Scientist: The binder covers a largely helical surface of a Flavobacteriales ferroxidase, with hydrophobic side chains bordered by charged ones.

The target is: MSYLKMNDEEVLPVVVEMNILLADYHVYYQKSRSNHWNIVGRNFFDLHEKFEDMYNDARIKIDEIAERILTLRYHPMSQMEDYLKSSTIKEKAVLKSDRAMVLETLNDHKLLLEQMGKVMEKQKQLPMKELQI

The starting minibinder is: QTFREIFDRAKEEVFERAEELEEEGDDDEEDEERRLRKAIRLLEKAQSLIAESLEPILVGDGDDGEERARRFQRIFEAFMSLFR

Predicted starting complex, target first:
């Protein structure tokens, strides 16, 4: 439980939800890579490129979320086992149709958006502001 | 031969098969292809909405989620209507 180090109790509710978001993004990242590897069908080239764009974007956002947690003076969750346990997004076996892959991905986007909403609810309650760059 | 070259060849083979099916001219298959392309554009809109929603999180801003939830619900409903 090293990621729950209590340096400032006011920000902890935000950090808890951000770590869940970080876990969600890790599972989403791997699912997008799996879809990129395994996509077949008449729309292969479009979807192959789209899933690649998605996992490249996820990689960048994972880093941004982890760095934000560090800015709040906590260590980001850093173990794969913990990501799988905490994520609201669940792994699935390789799907056999491009339509199913797109639908599953859209459902995962819904879960990401929901978790982002939880983070923002907790941030709304803080007097703290980010300052310099 | 590198992994990249092998992979690119596999992608080209899938593309060739897709072209062959389009030349066969099946109306039901063309409808499904068009619907899936629209679904891909909806997925892009969802991805953009997710990216917009992360920006305030990274700077510590608060927001209520009603507008984002409504925008996503419209994307999701549009997607489901393509396959009903």
């Amino acid at each position: 439980m090293s990621y729950l180090k209590m340096n400032d109790e006011e920000v902890l509710p935000v950090v808890v939800e951000m770590n869940i978001l970080l876990a969600d993004y890790h599972v989403y990242y791997q699912k997008s890579r799996s879809n990129h590897w395994n996509i077949v069908g008449r729309n292969f080239f479009d979807l192959h490129e789209k899933f690649e764009d998605m996992y490249n974007d996820a990689r960048i956002k994972i880093d941004e979320i982890a760095e934000r947690i560090l800015t709040l003076r906590y260590h980001p969750m850093s173990q794969m086992e913990d990501y799988l346990k905490s994520s609201t997004i669940k792994e699935k076996a390789v799907l056999k149709s491009d339509r199913a892959m797109v639908l599953e991905t859209l459902n995962d986007h819904k879960l990401l958006l929901e978790q982002m909403g939880k983070v923002m609810e907790k941030q709304k309650q803080l007097p703290m502001k980010e300052l310099q760059i | 031969q590198t992994f990249r070259e092998i992979f690119d060849r596999a992608k080209e083979e899938v593309f060739e098969r897709a072209e062959e099916l389009e030349e066969e001219g099946d109306d039901d298959e063309e409808d499904e292809e068009r619907r899936l392309r629209k679904a891909i554009r909806l997925l892009e809109k969802a991805q953009s909405l997710i990216a917009e929603s992360l920006e305030p999180i990274l700077v510590g801003d608060g927001d209520d989620g009603e507008e984002r939830a409504r925008r996503f619900q419209r994307i999701f409903e549009a997607f489901m209507s393509l396959f009903r």

Colleague: It docks through its second and third helices. All structures and outcomes here are model predictions, untested by experiment.

Scientist: Does the binder replacement Glu33Tyr leave predicted binding unchanged?

Colleague: Yes, essentially. In helix 2, glutamate only grazes the target's loop residues Arg42 and Asn43. Tyrosine rests against both, but binder Glu29 loses its salt bridge to Arg42, perhaps offsetting that. The starting sequence remains the working design.

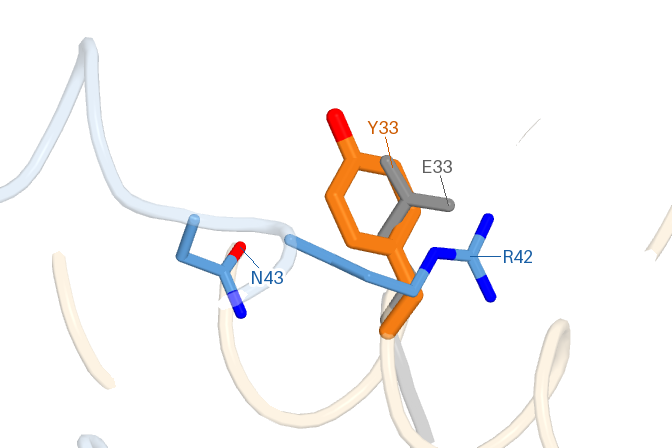
Glu33Tyr beside target Arg42 and Asn43, with the old side chain gray, the new one orange and target residues blue. These views use one predicted model apiece and draw its polar contacts as dashes; the text counts only contacts that most of the models share.

Scientist: Is the Arg37Tyr + Leu54Lys mutant predicted to bind more strongly than the working design, or more weakly?

Colleague: Far more weakly, with no reliable pose, so it is dropped. In helix 2, Arg37 pairs with target Asp46, and Leu54 lies against target Lys61, Ile65 and Met116. Losing a salt bridge or burying a positive charge could each be responsible.

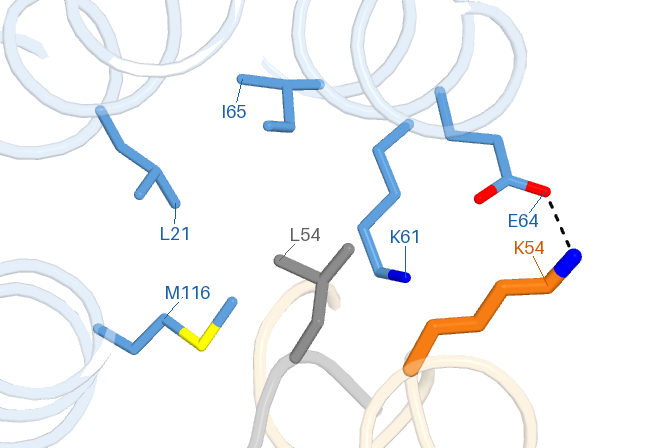
Leu54Lys with target Leu21, Lys61, Glu64, Ile65 and Met116.

Scientist: In which direction does Lys11Arg push predicted binding?

Colleague: It stays put. This helix 1 lysine has no consistent partner. Arginine reaches target Leu113, apparently to little benefit, and is not kept.

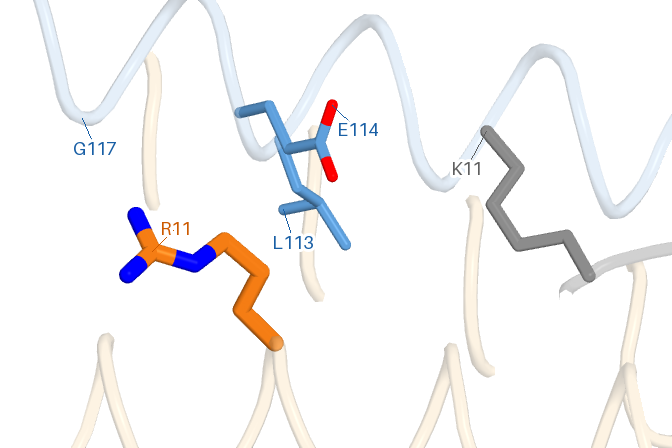
Lys11Arg near target Leu113, Glu114 and Gly117, with the old binder laid onto the new pose.

Scientist: Summarise the expected consequence of Ala39Leu + Ser53Val.

Colleague: Roughly unaltered binding. Both original helix 2 residues hardly touch the target. Leucine now meets target Leu103 and Leu106, and valine meets Leu113 and Met116. However, the pose moves and binder Leu36 and Pro56 lose contacts, which may cancel the gain. Neither replacement carries forward.

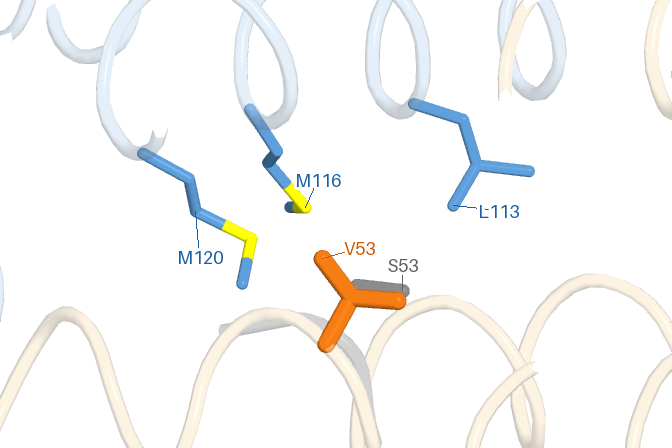
Ser53Val with target Leu113, Met116 and Met120.

Scientist: Before I put Val59Asp on the order sheet, is it predicted to hurt binding?

Colleague: No, it helps, and this mutant becomes the working design. Both side chains, at the end of helix 2, merely brush target Arg68, so local contacts don't explain it. The pose shifts, bringing binder Phe3 and Arg4 onto target Met120 and pairing Arg4 with target Glu121, which may contribute.

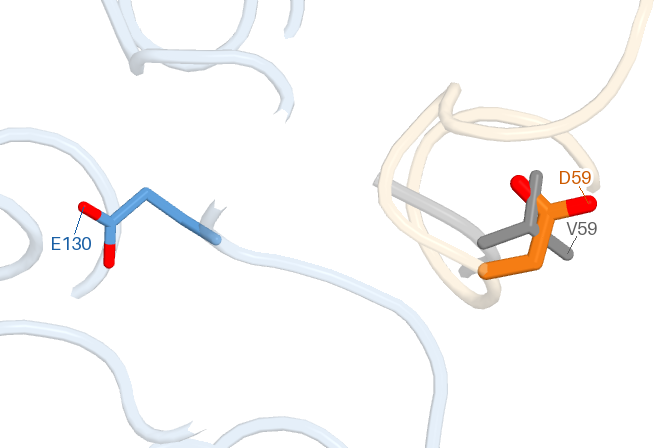
Val59Asp with target Glu130.

Scientist: Does Leu21Gln + Ile50Thr leave predicted binding unchanged?

Colleague: No, it goes up, and both join Asp59 in the working design. In helix 1, Leu21 scarcely contacts the target, whereas glutamine makes a backbone hydrogen bond with target Arg42. In helix 2, Ile50 lies against target His109, Leu112, Leu113 and Met116. The smaller threonine keeps His109 and Leu113 and adds a hydrogen bond to the histidine, plausibly suiting this partly polar spot. The pose shifts again, shedding the Phe3 and Arg4 contacts. Neither replacement can take sole credit.

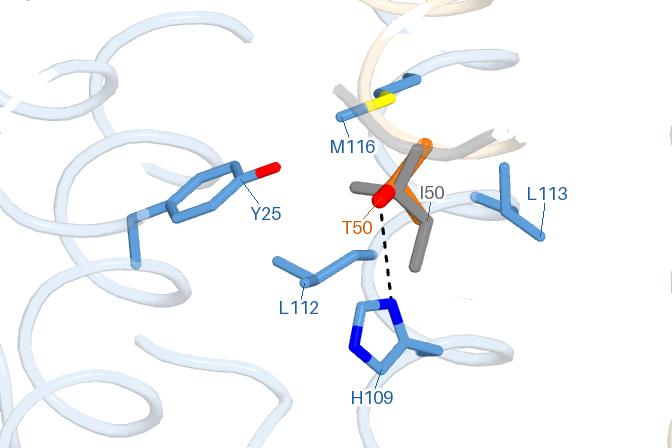
Ile50Thr with target Tyr25, His109, Leu112, Leu113 and Met116.

Scientist: Is Ala51Asp a stronger or weaker binder in the predictions?

Colleague: Neither, and it is not kept. This helix 2 alanine skims target Lys61. Aspartate forms a salt bridge with that lysine but also approaches target Asp57, so attraction and repulsion may balance.

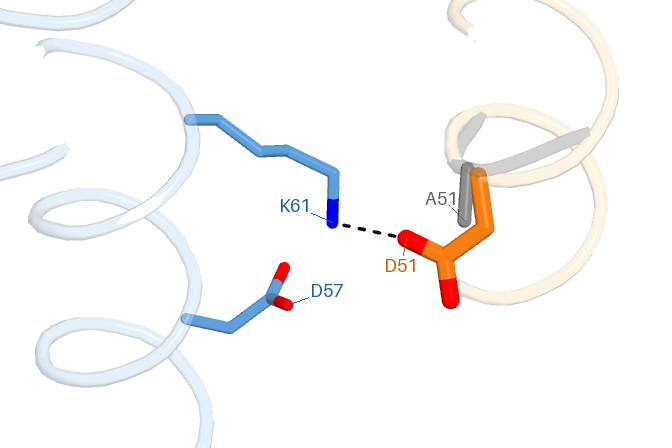
Ala51Asp with target Asp57 and Lys61.

Scientist: Which way does Asp61Pro move predicted binding?

Colleague: Sharply downward, so Asp61 stays. In the loop after helix 2, it makes a backbone hydrogen bond with target Gln123. Proline loses that bond and touches target Leu131 instead. With no amide hydrogen and a constrained backbone, it probably disrupts the loop's fit.

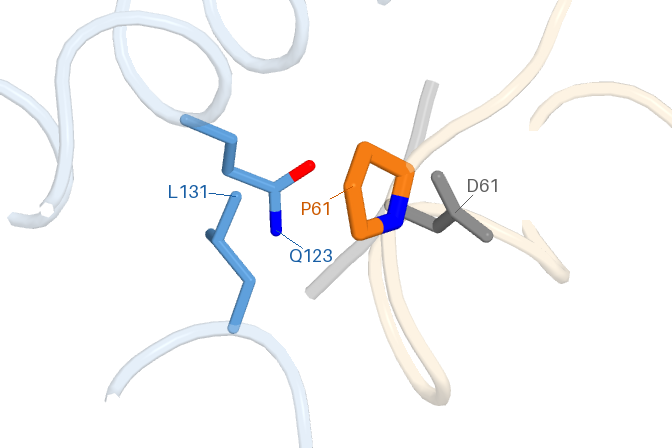
Asp61Pro with target Gln123 and Leu131.

Scientist: Sum up the modelled effect of Ala39Gly + Leu43Ala.

Colleague: Greatly reduced binding, with no dependable pose, and the mutant is discarded. Ala39 only grazes target Val102, but Leu43, a turn along helix 2, nestles among target Met54, Val102, Thr105 and Leu106. Alanine likely leaves a cavity, while glycine may loosen the helix.

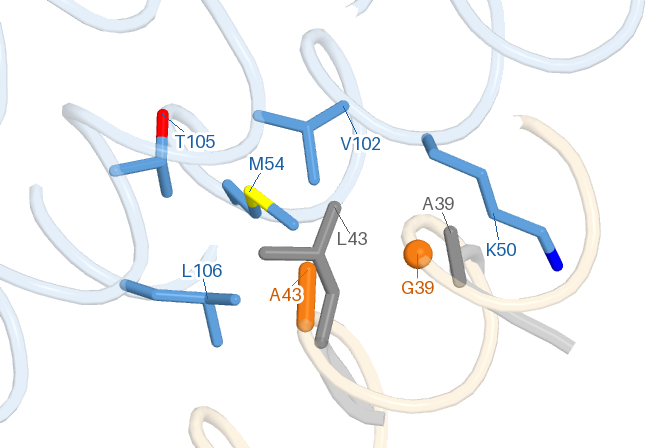
Leu43Ala and Ala39Gly with target Lys50, Met54, Val102, Thr105 and Leu106.

Scientist: Before I order Val14Ile + Ile40Val, is binding expected to suffer?

Colleague: No, it is essentially neutral. In helix 1, isoleucine turns a glancing contact with target Val40 into a closer one. In helix 2, valine retains Ile40's contacts with target Asp46, Leu47 and Lys50. These conservative replacements seem tolerated, but neither is adopted.

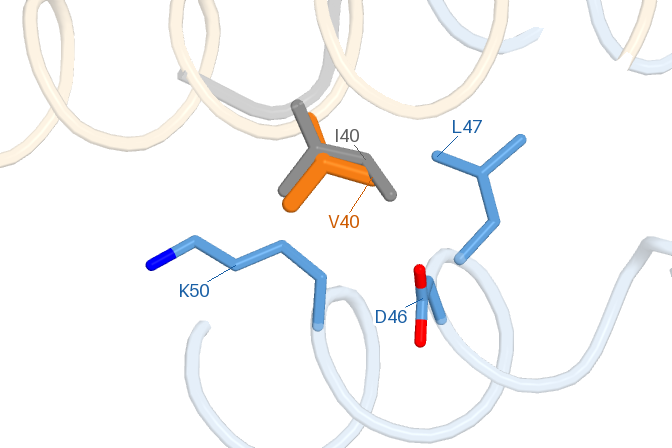
Ile40Val with target Asp46, Leu47 and Lys50.

Scientist: Does Leu43Ala + Ser53Gly leave modelled binding unchanged?

Colleague: No, it goes down, and the working design stands. Alanine barely reaches target Met54, Val102 and Leu106, where leucine fits snugly. Position 53 makes only faint contact with either residue, so the lost leucine is the likelier cause, though glycine could weaken the helix.

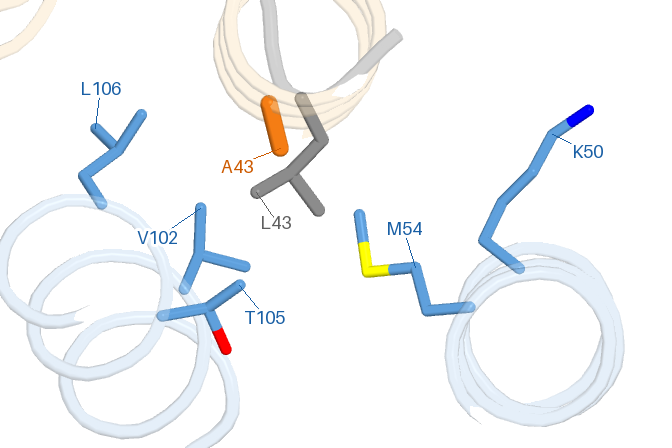
Leu43Ala with target Lys50, Met54, Val102, Thr105 and Leu106.

Scientist: Is Ala39Gly + Asp61Pro expected to be stronger or weaker?

Colleague: Much weaker, so it is set aside. Glycine grazes target Val102 much as alanine does, while proline again loses the hydrogen bond to target Gln123, and the pose shifts. Asp61Pro alone gives a large drop, so it could account for this one.

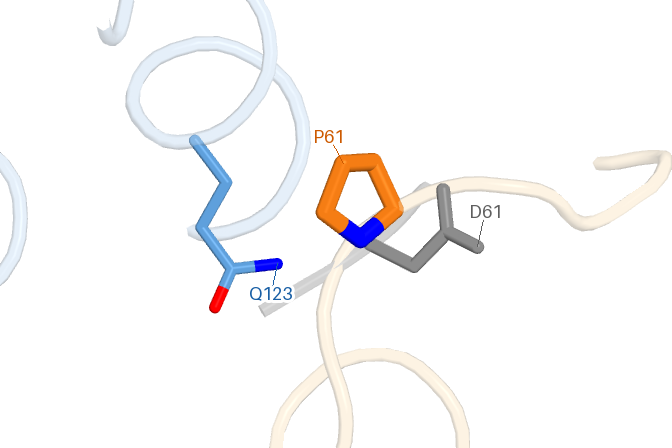
Asp61Pro with target Gln123.

Scientist: Where does Ala10Val + Leu43Ala take predicted binding?

Colleague: Downward, and neither is kept. Position 10, in helix 1, has no steady target contact before or after. Ala43 again falls short of target Met54, Val102 and Leu106. Every mutant containing it fares worse, which suggests this pocket needs leucine's bulk, although the replacement never appears alone.

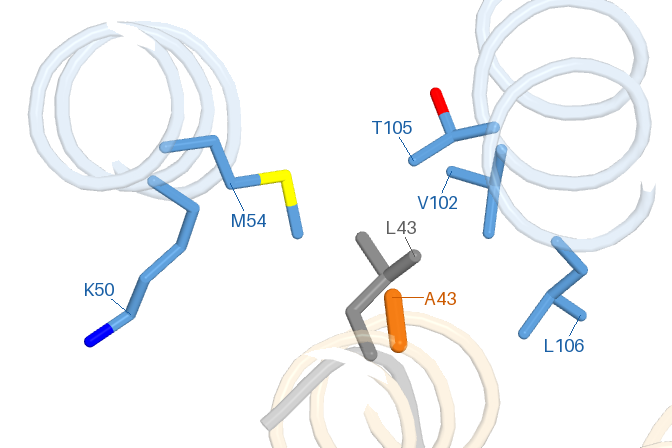
Leu43Ala with target Lys50, Met54, Val102, Thr105 and Leu106.

Scientist: Summarise the prediction for Gln21Asp.

Colleague: Binding is about the same, and Gln21 stays. Aspartate gives up the backbone hydrogen bond to target Arg42, while binder Glu29 gains a salt bridge to that arginine. Either the hydrogen bond matters little or the bridge compensates.

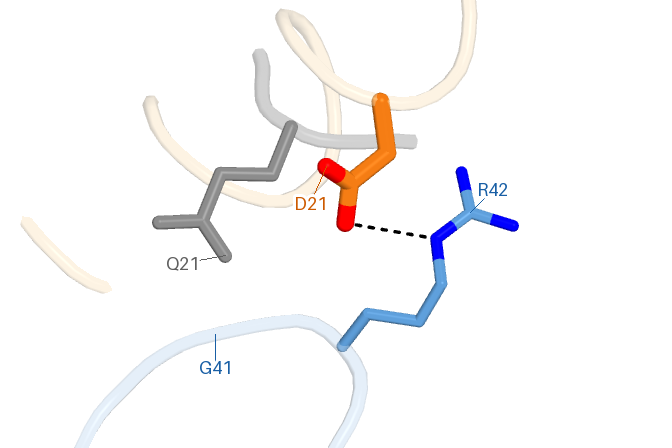
Gln21Asp with target Gly41 and Arg42.

Scientist: Before Glu23Gln + Phe83Asp goes on the order sheet, is it predicted to hurt?

Colleague: No, it is about neutral and is not adopted. Position 23, in helix 1, loses a faint contact with target Arg42. In helix 3, Phe83 leans on target Arg99, and aspartate keeps that contact while adding a salt bridge. The arginine seems to accept either a ring or an acid.

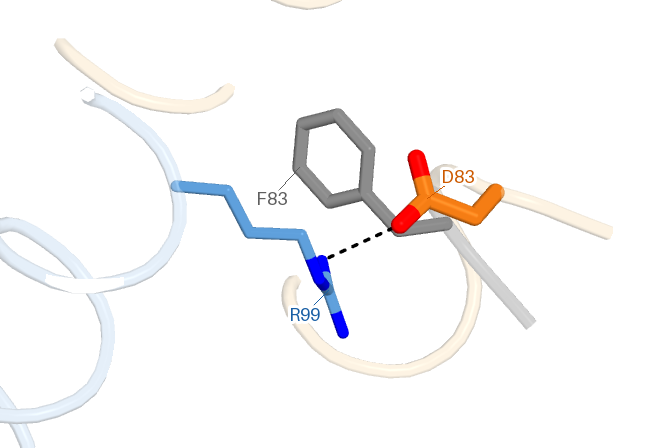
Phe83Asp with target Arg99.

Scientist: Does Glu29Arg + Ile57Glu leave predicted binding unchanged?

Colleague: No, it falls steeply, and the mutant is dropped. Both sit in helix 2. Arg29 still touches target Arg42, but now brings a like charge. Ile57 fits among target Met18, Met116, Val119 and Met120, whereas glutamate finds no stable contact, and binder Asp61 loses its hydrogen bond. Repulsion and lost hydrophobic packing may both contribute.

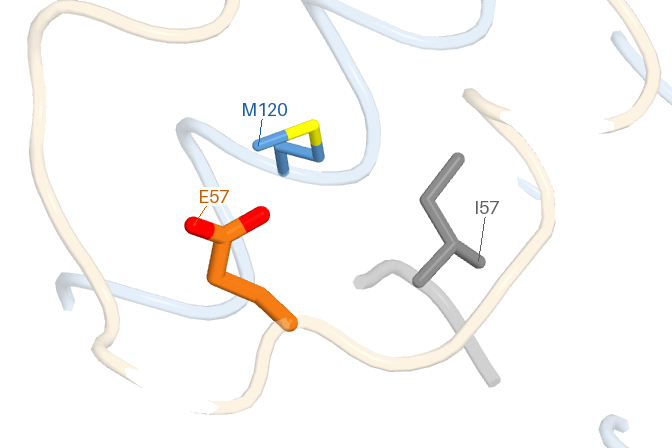
Ile57Glu near target Met120, with the old binder laid onto the new pose.

Scientist: Which design is best overall?

Colleague: The one carrying Leu21Gln + Ile50Thr + Val59Asp, predicted to bind far better than the start, with a confidently modelled interface.

Its sequence is: QTFREIFDRAKEEVFERAEEQEEEGDDDEEDEERRLRKAIRLLEKAQSLTAESLEPILDGDGDDGEERARRFQRIFEAFMSLFR

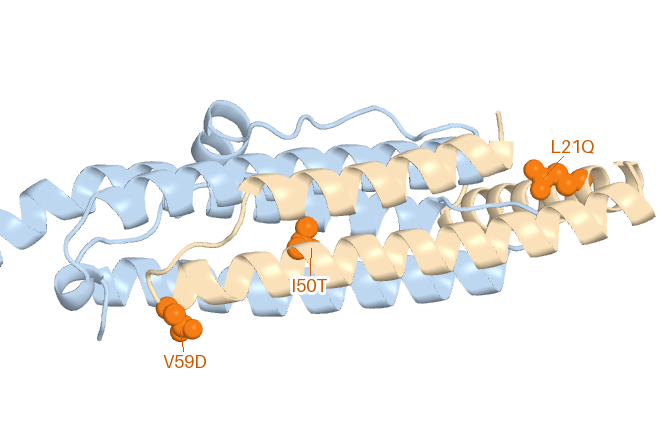
The final complex, with the target pale blue, the binder pale orange and side chains differing from the start as orange spheres.

Scientist: So what does this target want from a binder?

Colleague: The predictions favor a hydrophobic face on helix 2: Leu43 in the target's pocket around Met54 and Leu106, Leu54 against its Ile65 and Met116, and Ile57 among its methionines. Binder Phe72, Phe76 and Phe79 cover the target's stretch from Val102 to Leu113, though they are never varied. Polar residues fit alongside, with binder Thr50 bonding to target His109, Glu44 pairing with target Lys50, and the backbone bond between Asp61 and target Gln123. Aspartate is favored at binder position 59, for unclear reasons.

Extra peripheral packing or salt bridges bring little predicted gain. The clearest thing to avoid is proline at binder position 61. On evidence from paired replacements, also avoid shrinking Leu43, putting charges at 54 or 57, removing Arg37, or placing a positive residue at 29, opposite target Arg42.